# Mutations in a minibinder against ClpS

The target is the bacterial ATP-dependent Clp protease adapter protein ClpS.

Target sequence: MDDVDIRPRLLPPYHVVLLDDDEHTYDYVIEMLRKLFGYPYEQAYQMAVEVDTMGRAVVDTTTKERAELKRDQIHSYGRDGHVRSCAGSMSSVIEPAVTA

Starting minibinder: ESHKEVAEEILEIVKKLSEREGTNKMHSLGLIYAEIVVENVRNDDLDRDFVNRAEKETEMLIEEFSKMDDSTSKELAELSKKALDLVREIKASQ

Modelled complex:
């Protein structure tokens, strides 16, 4: 019974969620998304608009471990130099992907 | 003029307007989207889905800037019209 541990090795997918704040410009959000996720400019633009208008956007869906890495990269990306009052990075959470 | 020459003209206007002080969030959206159009033209990233989205987005930006009275918004309306003309020429060639 050598293979009965058929527990799925698939980890459930997780959303990386970017949360809005008023301390980061569109340029910052777009360049961060392009650098961290490799999105084309127009796609990163649409995500930035979504974060601004909806308060949050799912910016990636991946394994839990990769989602944690991406969240940590967002948290460490740095302040927006275009905004004098900006003290640090944007906020991100991860959450299990939920089938609609 | 070729599509890439027009894109370079648009980019020069984007650079000029980006140096203005007191830009608001709407100004930023217009400048960024014009630059997106330029980048796509430069790279020949002109699939039909992008071209259709660019036409729609640029039409919306023109409408929004037309509601505003400041000089930067008026110039952004004209920039966006130039970008829309370019996008429509590209669309017609497909």

All structures and binding changes described here are computed predictions, not laboratory measurements.

## Round 1: I32R and I36V

The starting design is the first template. In its helix 2, I32 rests against target I30, Y41 and Y45, and I36 against target Y41, E42 and Y45. With I32R and I36V, predicted binding is far weaker, and the binder has no reliable placement. Arginine probably suits this largely nonpolar patch poorly, while valine may leave a gap. The template changes only when a variant beats it, so both mutations are dropped.

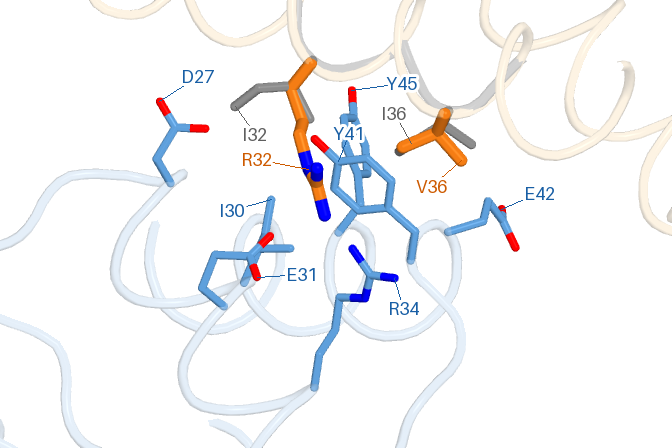
I32R and I36V overlaid on the template pose near target I30, Y41 and Y45, with old side chains gray, new ones orange and target residues blue. Only one of the repeated predictions is pictured each time, with dashes for its possible hydrogen bonds; only those that persist from model to model count as bonds in the text.

## Round 2: F50V and E57Q

Both mutations fall in helix 3, where F50 touches target E42 and E57 lies against target Y45, hydrogen bonding to it. The pair is predicted to be strongly deleterious, leaving the binding mode uncertain. Valine may lack the reach of the phenyl ring, and neutral glutamine may accept a tyrosine's hydrogen bond less well than glutamate.

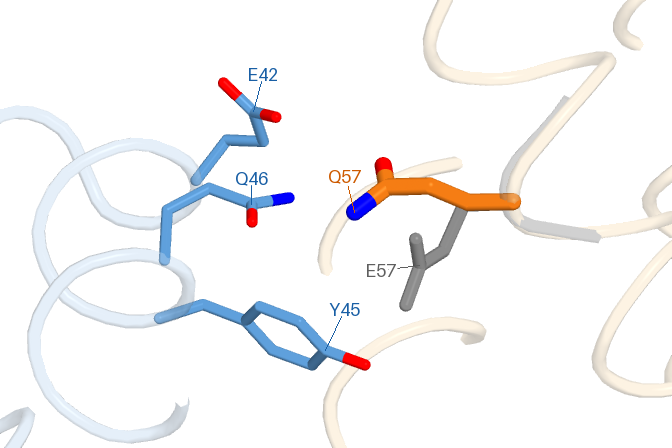
E57Q overlaid on the template pose, with target E42, Y45 and Q46.

## Round 3: K25N, F50I and E57N

K25, in helix 2, leans on target Y26 and forms a salt bridge with target D52. K25N is combined with F50I and E57N, which alter the helix 3 partners of target E42 and Y45. This set is computed to be highly unfavorable, and no dependable complex emerges. All three replacements are shorter, so lost reach is a plausible cause, along with the loss of lysine's charge.

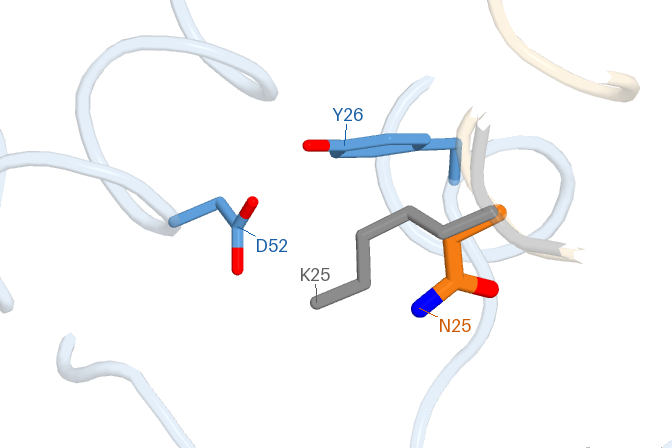
K25N overlaid on the template pose, beside target Y26 and D52.

## Round 4: T23I, Y33F and D85E

Y33, in helix 2, sits against target E42 and Y45, whereas loop residue T23 and helix 4 residue D85 make no lasting contact with ClpS. Predicted binding is much weaker after T23I, Y33F and D85E, with no trustworthy contacts to inspect. Phenylalanine keeps the ring, so the missing hydroxyl may matter, but either accompanying mutation could also be responsible.

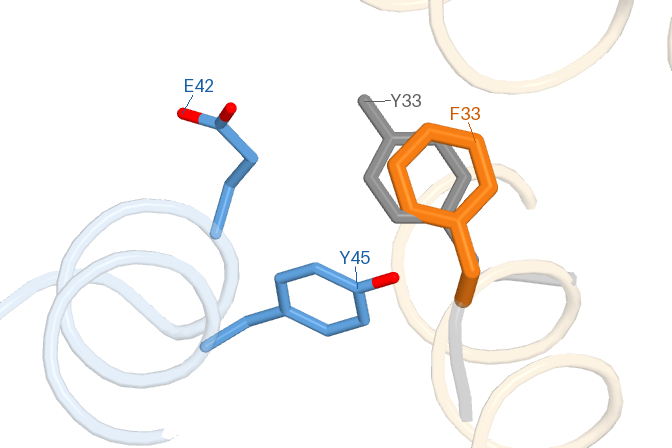
Y33F superimposed on the template pose, with target E42 and Y45.

## Round 5: L29F, I36A and E39A

These mutations run along helix 2. L29 touches target Y26 and Y45, I36 meets target Y41, E42 and Y45, and E39 lies against target Y41 while forming a salt bridge with target R34. Together they are predicted to be severely deleterious, and the binder's position becomes unclear. Phenylalanine may crowd the tyrosines, while the alanines give up nonpolar surface and a charge pair.

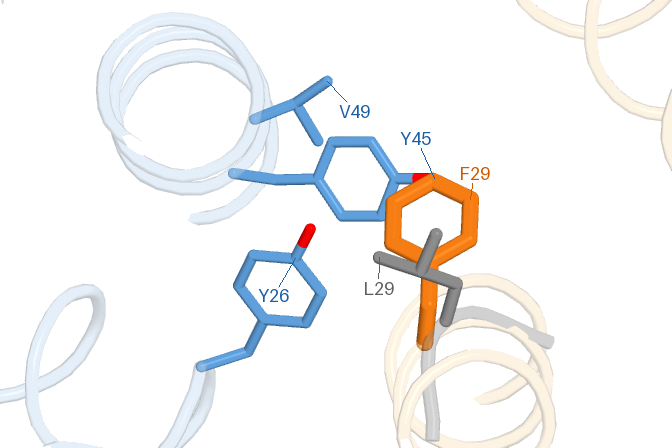
L29F overlaid on the template pose, among target Y26, Y45 and V49.

## Round 6: S18R, E35N and T72L

E35, in helix 2, rests on target Y41. Neither S18 in helix 1 nor T72 in helix 4 consistently reaches ClpS. With S18R, E35N and T72L, predicted binding is stronger, and all three enter the template.

R18 now forms a salt bridge with target D27, N35 hydrogen bonds to target Y41, and L72 stays off the interface. The new charge pair is an appealing explanation, since a long, positive arginine can reach an acid that serine cannot. Its contribution is not separated from those of the other mutations, however.

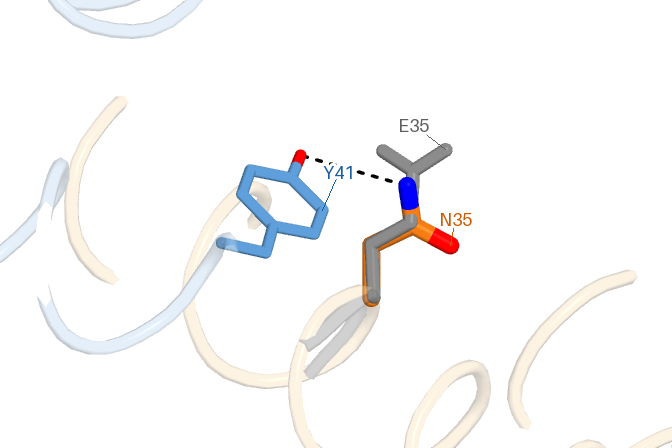
E35N beside target Y41.

## Round 7: E57R and E89S

E57R reverses the charge of the helix 3 residue that hydrogen bonds to target Y45, and E89S changes a helix 4 position outside the interface. The combination is computed to be very unfavorable and yields no credible pose. Arginine is bulkier than glutamate and cannot take over as a hydrogen bond acceptor, which may disrupt the contact with the tyrosine.

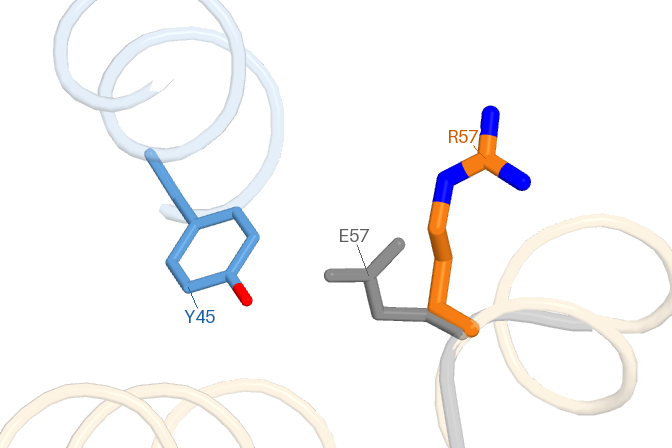
E57R superimposed on the template pose, next to target Y45.

## Round 8: N35E and V51L

N35E returns glutamate to the position where asparagine hydrogen bonds to target Y41. V51L enlarges a helix 3 residue with no regular target partner. The pair is predicted to be beneficial and is carried forward, so the template now differs from the start by S18R, V51L and T72L.

E35 both hydrogen bonds to target Y41 and lies against it, despite approaching the like charge of target D27. The longer side chain may fit the tyrosine better, or L51 may improve the binder's internal packing. The result also casts doubt on E35N as the source of the gain in round 6.

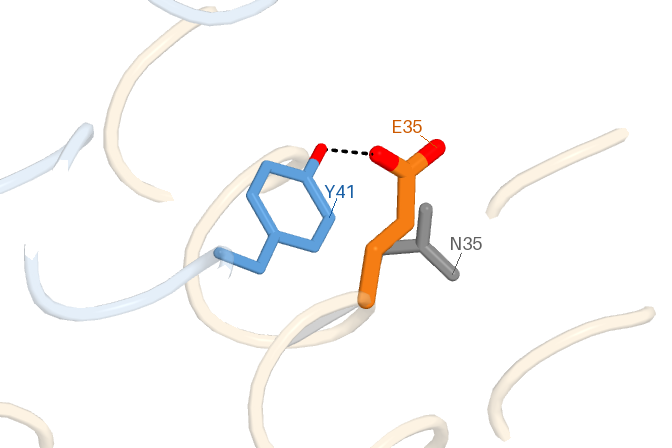
N35E beside target Y41.

## Round 9: T23I, I36W and D69G

I36W places tryptophan where isoleucine nestles against target Y41, E42 and Y45. T23I and D69G alter loop residues outside the interface. Predicted binding is far weaker, and the complex is poorly defined. The indole may be too large for this site, although altered loop conformations could contribute.

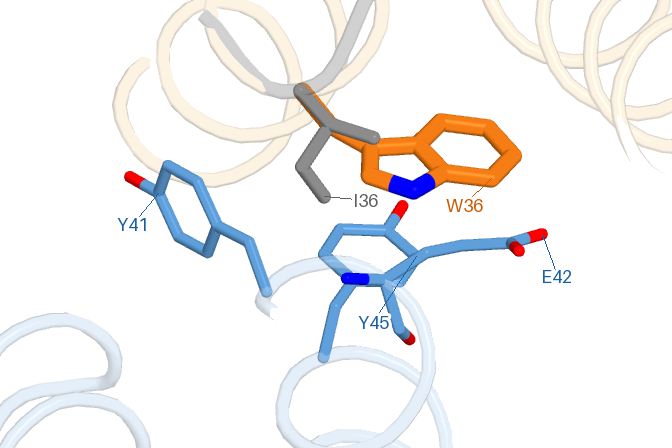
I36W overlaid on the template pose, with target Y41, E42 and Y45.

## Round 10: E35V and F50K

In the template, E35 touches and hydrogen bonds to target Y41, while F50 lies against target E42. E35V with F50K is computed to be strongly unfavorable, and the new contacts cannot be assigned. Valine has no side-chain hydrogen bonding group and is a poorer helix former. Lysine could in principle pair with target E42, but may be a poor substitute for the ring's packing.

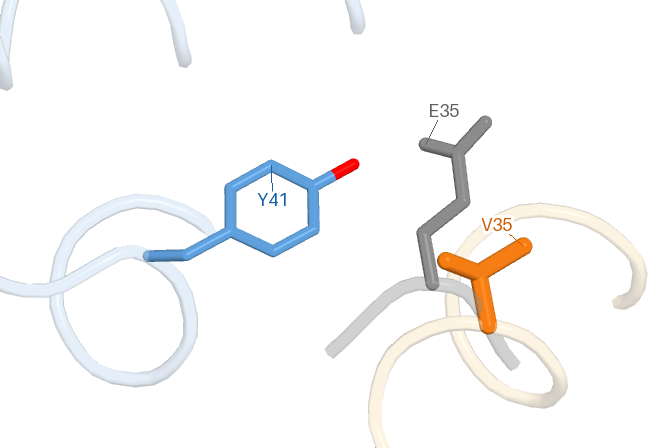
E35V next to target Y41.

## Round 11: R18M and L29P

R18M replaces the salt bridge partner of target D27, and L29P replaces the leucine that meets target Y26 and Y45. This variant is predicted to be highly deleterious, with no settled position on ClpS. Proline lacks a backbone amide hydrogen and probably distorts helix 2, while uncharged methionine cannot maintain the salt bridge.

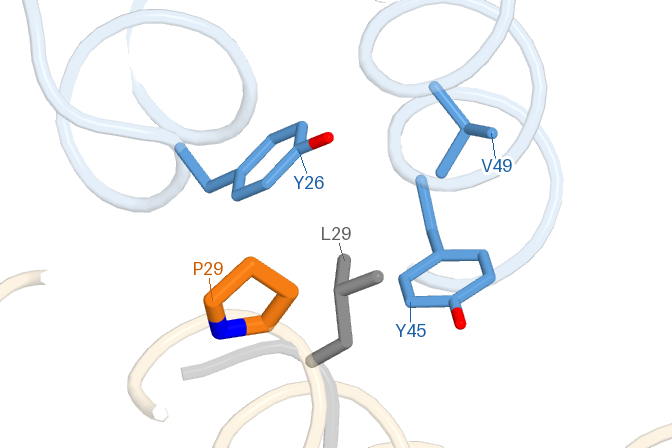
L29P superimposed on the template pose, near target Y26, Y45 and V49.

## Round 12: R18K, E35R and I36H

R18 pairs with target D27, E35 hydrogen bonds to target Y41, and I36 covers parts of target Y41, E42 and Y45. After R18K, E35R and I36H, predicted binding is much weaker and the docking is unreliable. A polar histidine may fit the isoleucine site badly. Any relief of the repulsion between binder E35 and target D27 is not enough to rescue the combination.

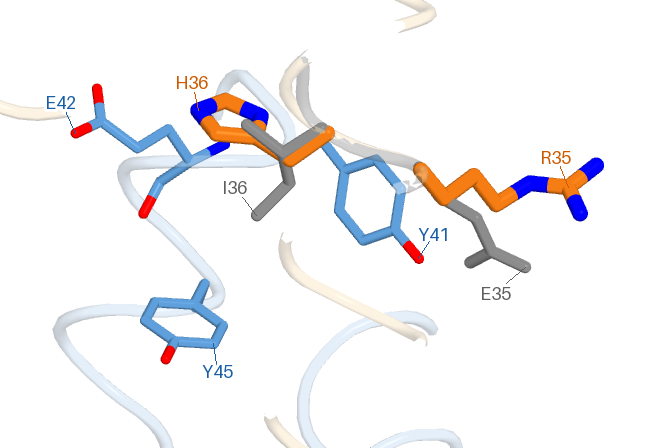
I36H and E35R overlaid on the template pose, with target Y41, E42 and Y45.

## Round 13: T23I and Y33V

In the current template, Y33 hydrogen bonds to target E42 and rests against target Y45, while T23 remains off the interface. T23I with Y33V is computed to be very unfavorable, giving no convincing complex. Valine supplies neither ring nor hydroxyl, which could explain the loss. As in round 4, though, T23I clouds the interpretation.

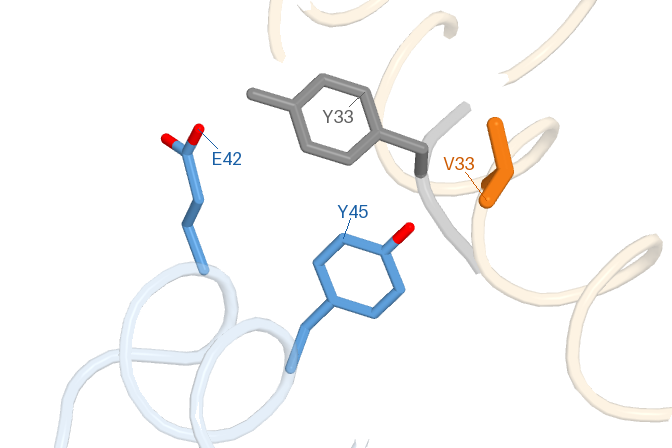
Y33V with target E42 and Y45.

## Round 14: Y33W, E35F and E39Y

This round changes three polar contacts on helix 2: Y33 with target E42, E35 with target Y41, and E39 with target R34. Introducing Y33W, E35F and E39Y is predicted to be severely deleterious, and the interface is left unresolved. The added aromatic bulk probably crowds the site while sacrificing hydrogen bonds and a salt bridge.

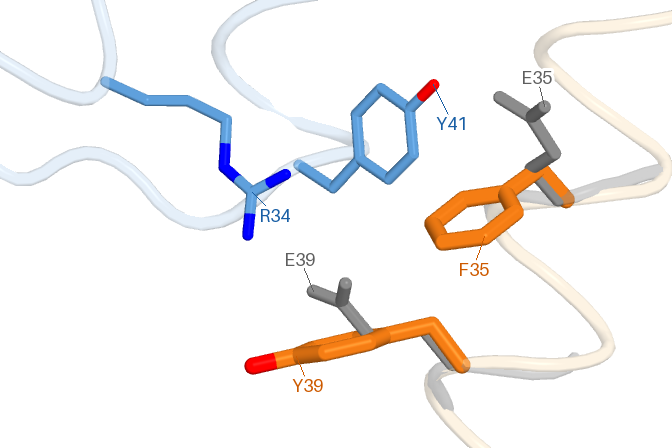
E39Y and E35F overlaid on the template pose, near target R34 and Y41.

## Round 15: S28L, I32N and E35Y

On helix 2, S28 only grazes target Y26, I32 is surrounded by target Y26, D27, I30, Y41 and Y45, and E35 engages target Y41. Predicted binding is far weaker with S28L, I32N and E35Y, and no pose can be trusted. As in round 1, a polar residue at position 32 is a likely culprit, though the larger residues at 28 and 35 may also clash.

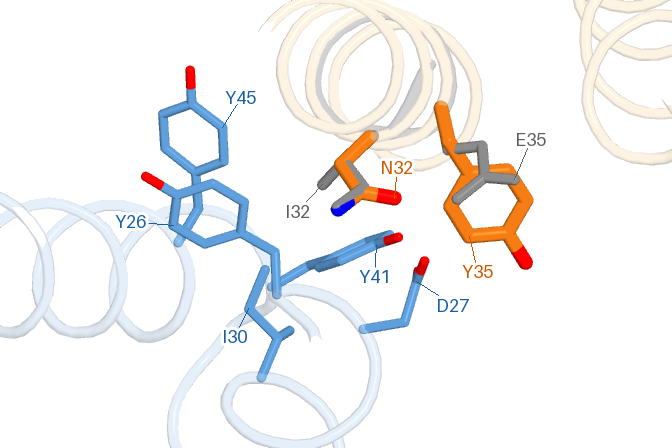
I32N and E35Y superimposed on the template pose, among target Y26, I30, Y41 and Y45.

## Round 16: Y33F, E39Y and R53L

Target E42 receives a hydrogen bond from binder Y33 and a salt bridge from R53 in helix 3, while target R34 pairs with binder E39. The combination of Y33F, E39Y and R53L is computed to be highly unfavorable, with no clear bound arrangement. None of the new side chains can reproduce its predecessor's polar interaction, suggesting that nonpolar contact alone is insufficient here.

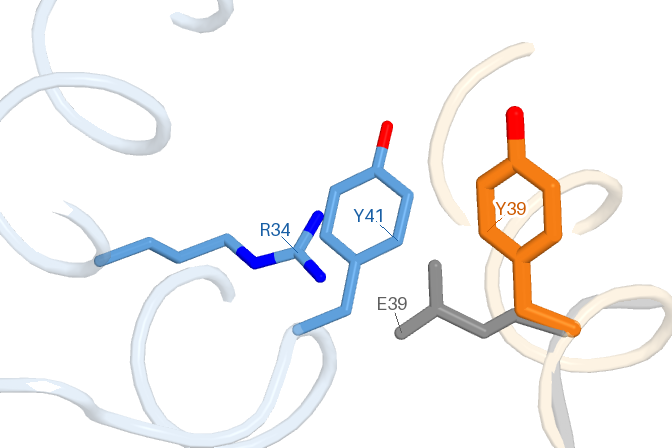
E39Y overlaid on the template pose, beside target R34 and Y41.

## Round 17: R18K, K25R and R53H

Binder R18, K25 and R53 form salt bridges with target D27, D52 and E42, respectively. Exchanging them through R18K, K25R and R53H is predicted to be strongly deleterious, leaving the contacts uncertain. Histidine is short and mostly uncharged at neutral pH, so it probably loses the bridge. The other swaps preserve charge but change length and geometry, which may matter too.

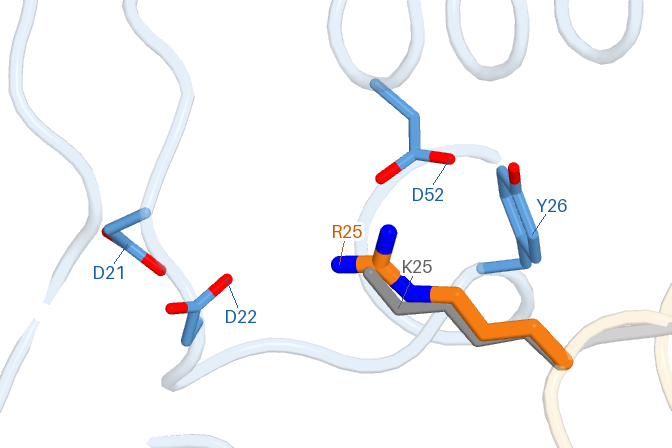
K25R overlaid on the template pose, with target D21, D22, Y26 and D52.

## Round 18: Y33I, E39Q and E57Y

Y33 and E57 both touch target Y45 and hydrogen bond to target E42 and Y45, respectively, while E39 pairs with target R34. With Y33I, E39Q and E57Y, predicted binding is much weaker and the binder's orientation is undetermined. Removing one ring and adding another probably reshapes the surface that receives target Y45, and glutamine lacks the charge for a salt bridge.

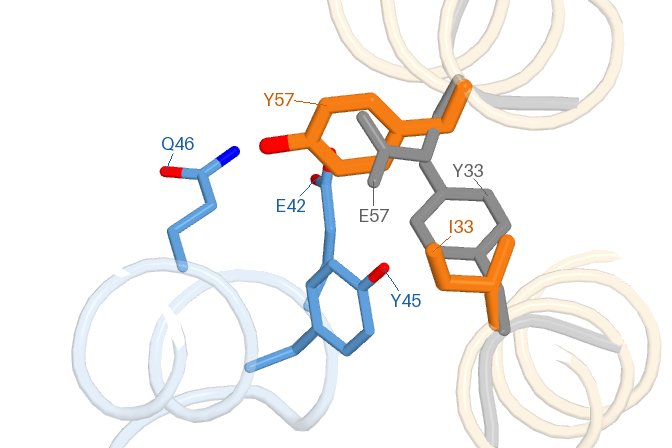
E57Y and Y33I superimposed on the template pose, near target E42, Y45 and Q46.

## Round 19: L11E, T23I and S28E

L11 in helix 1 and T23 in the loop have no persistent contact with ClpS, and S28 just brushes target Y26. L11E, T23I and S28E together are computed to be very unfavorable, without a reliable pose. Lost contacts do not explain this. Glutamate at 11 might destabilize the fold, glutamate at 28 might repel target D27, or T23I might disturb the loop.

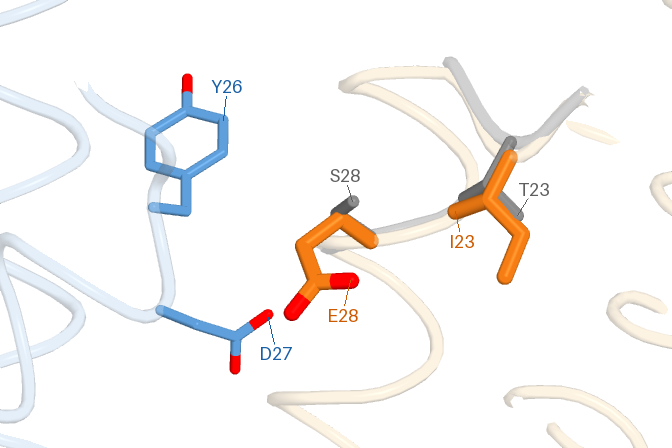
S28E and T23I overlaid on the template pose, with target Y26 and D27.

## The final template and what ClpS wants

The best design of the series is the round 8 variant, which carries S18R, V51L and T72L. Its predicted binding is far stronger than that of the start, and its interface is modelled with confidence.

Final sequence: ESHKEVAEEILEIVKKLREREGTNKMHSLGLIYAEIVVENVRNDDLDRDFLNRAEKETEMLIEEFSKMDDSLSKELAELSKKALDLVREIKASQ

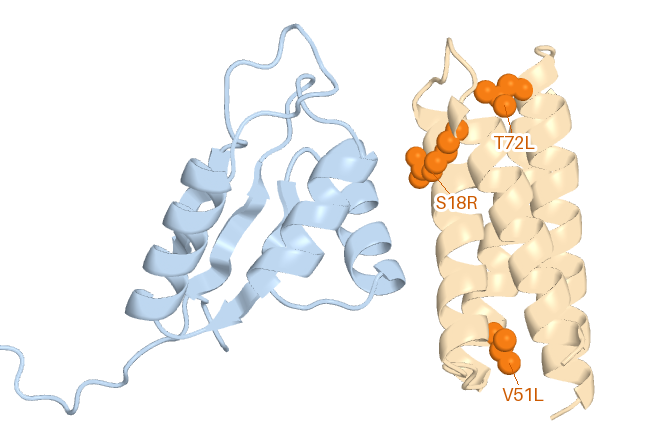
The final complex, with ClpS pale blue, the binder pale orange, and the side chains from S18R, V51L and T72L as orange spheres.

The predictions favor a helix that presents medium-sized aliphatic side chains, here L29, I32 and I36, to the patch formed by target Y26, I30, Y41 and Y45. Around these, they favor side chains that combine close packing with hydrogen bonds: binder Y33 at target E42 and Y45, binder E35 at target Y41, and binder E57 at target Y45. Binder F50 adds a ring against target E42.

Complementary charges complete the modelled interface, with binder R18, K25, E39 and R53 facing target D27, D52, R34 and E42, respectively. Binder L51 and L72 accompany the predicted gains, but any effect they have is probably indirect.

The predictions disfavor variants with polar residues, proline or changes of size in the aliphatic center, as well as those that trade the surrounding polar contacts for aromatic or nonpolar groups. Every variant containing T23I also fares poorly, although that position lies outside the interface. Because each round combines mutations, these preferences are better supported as an overall pattern than as rules for any single position.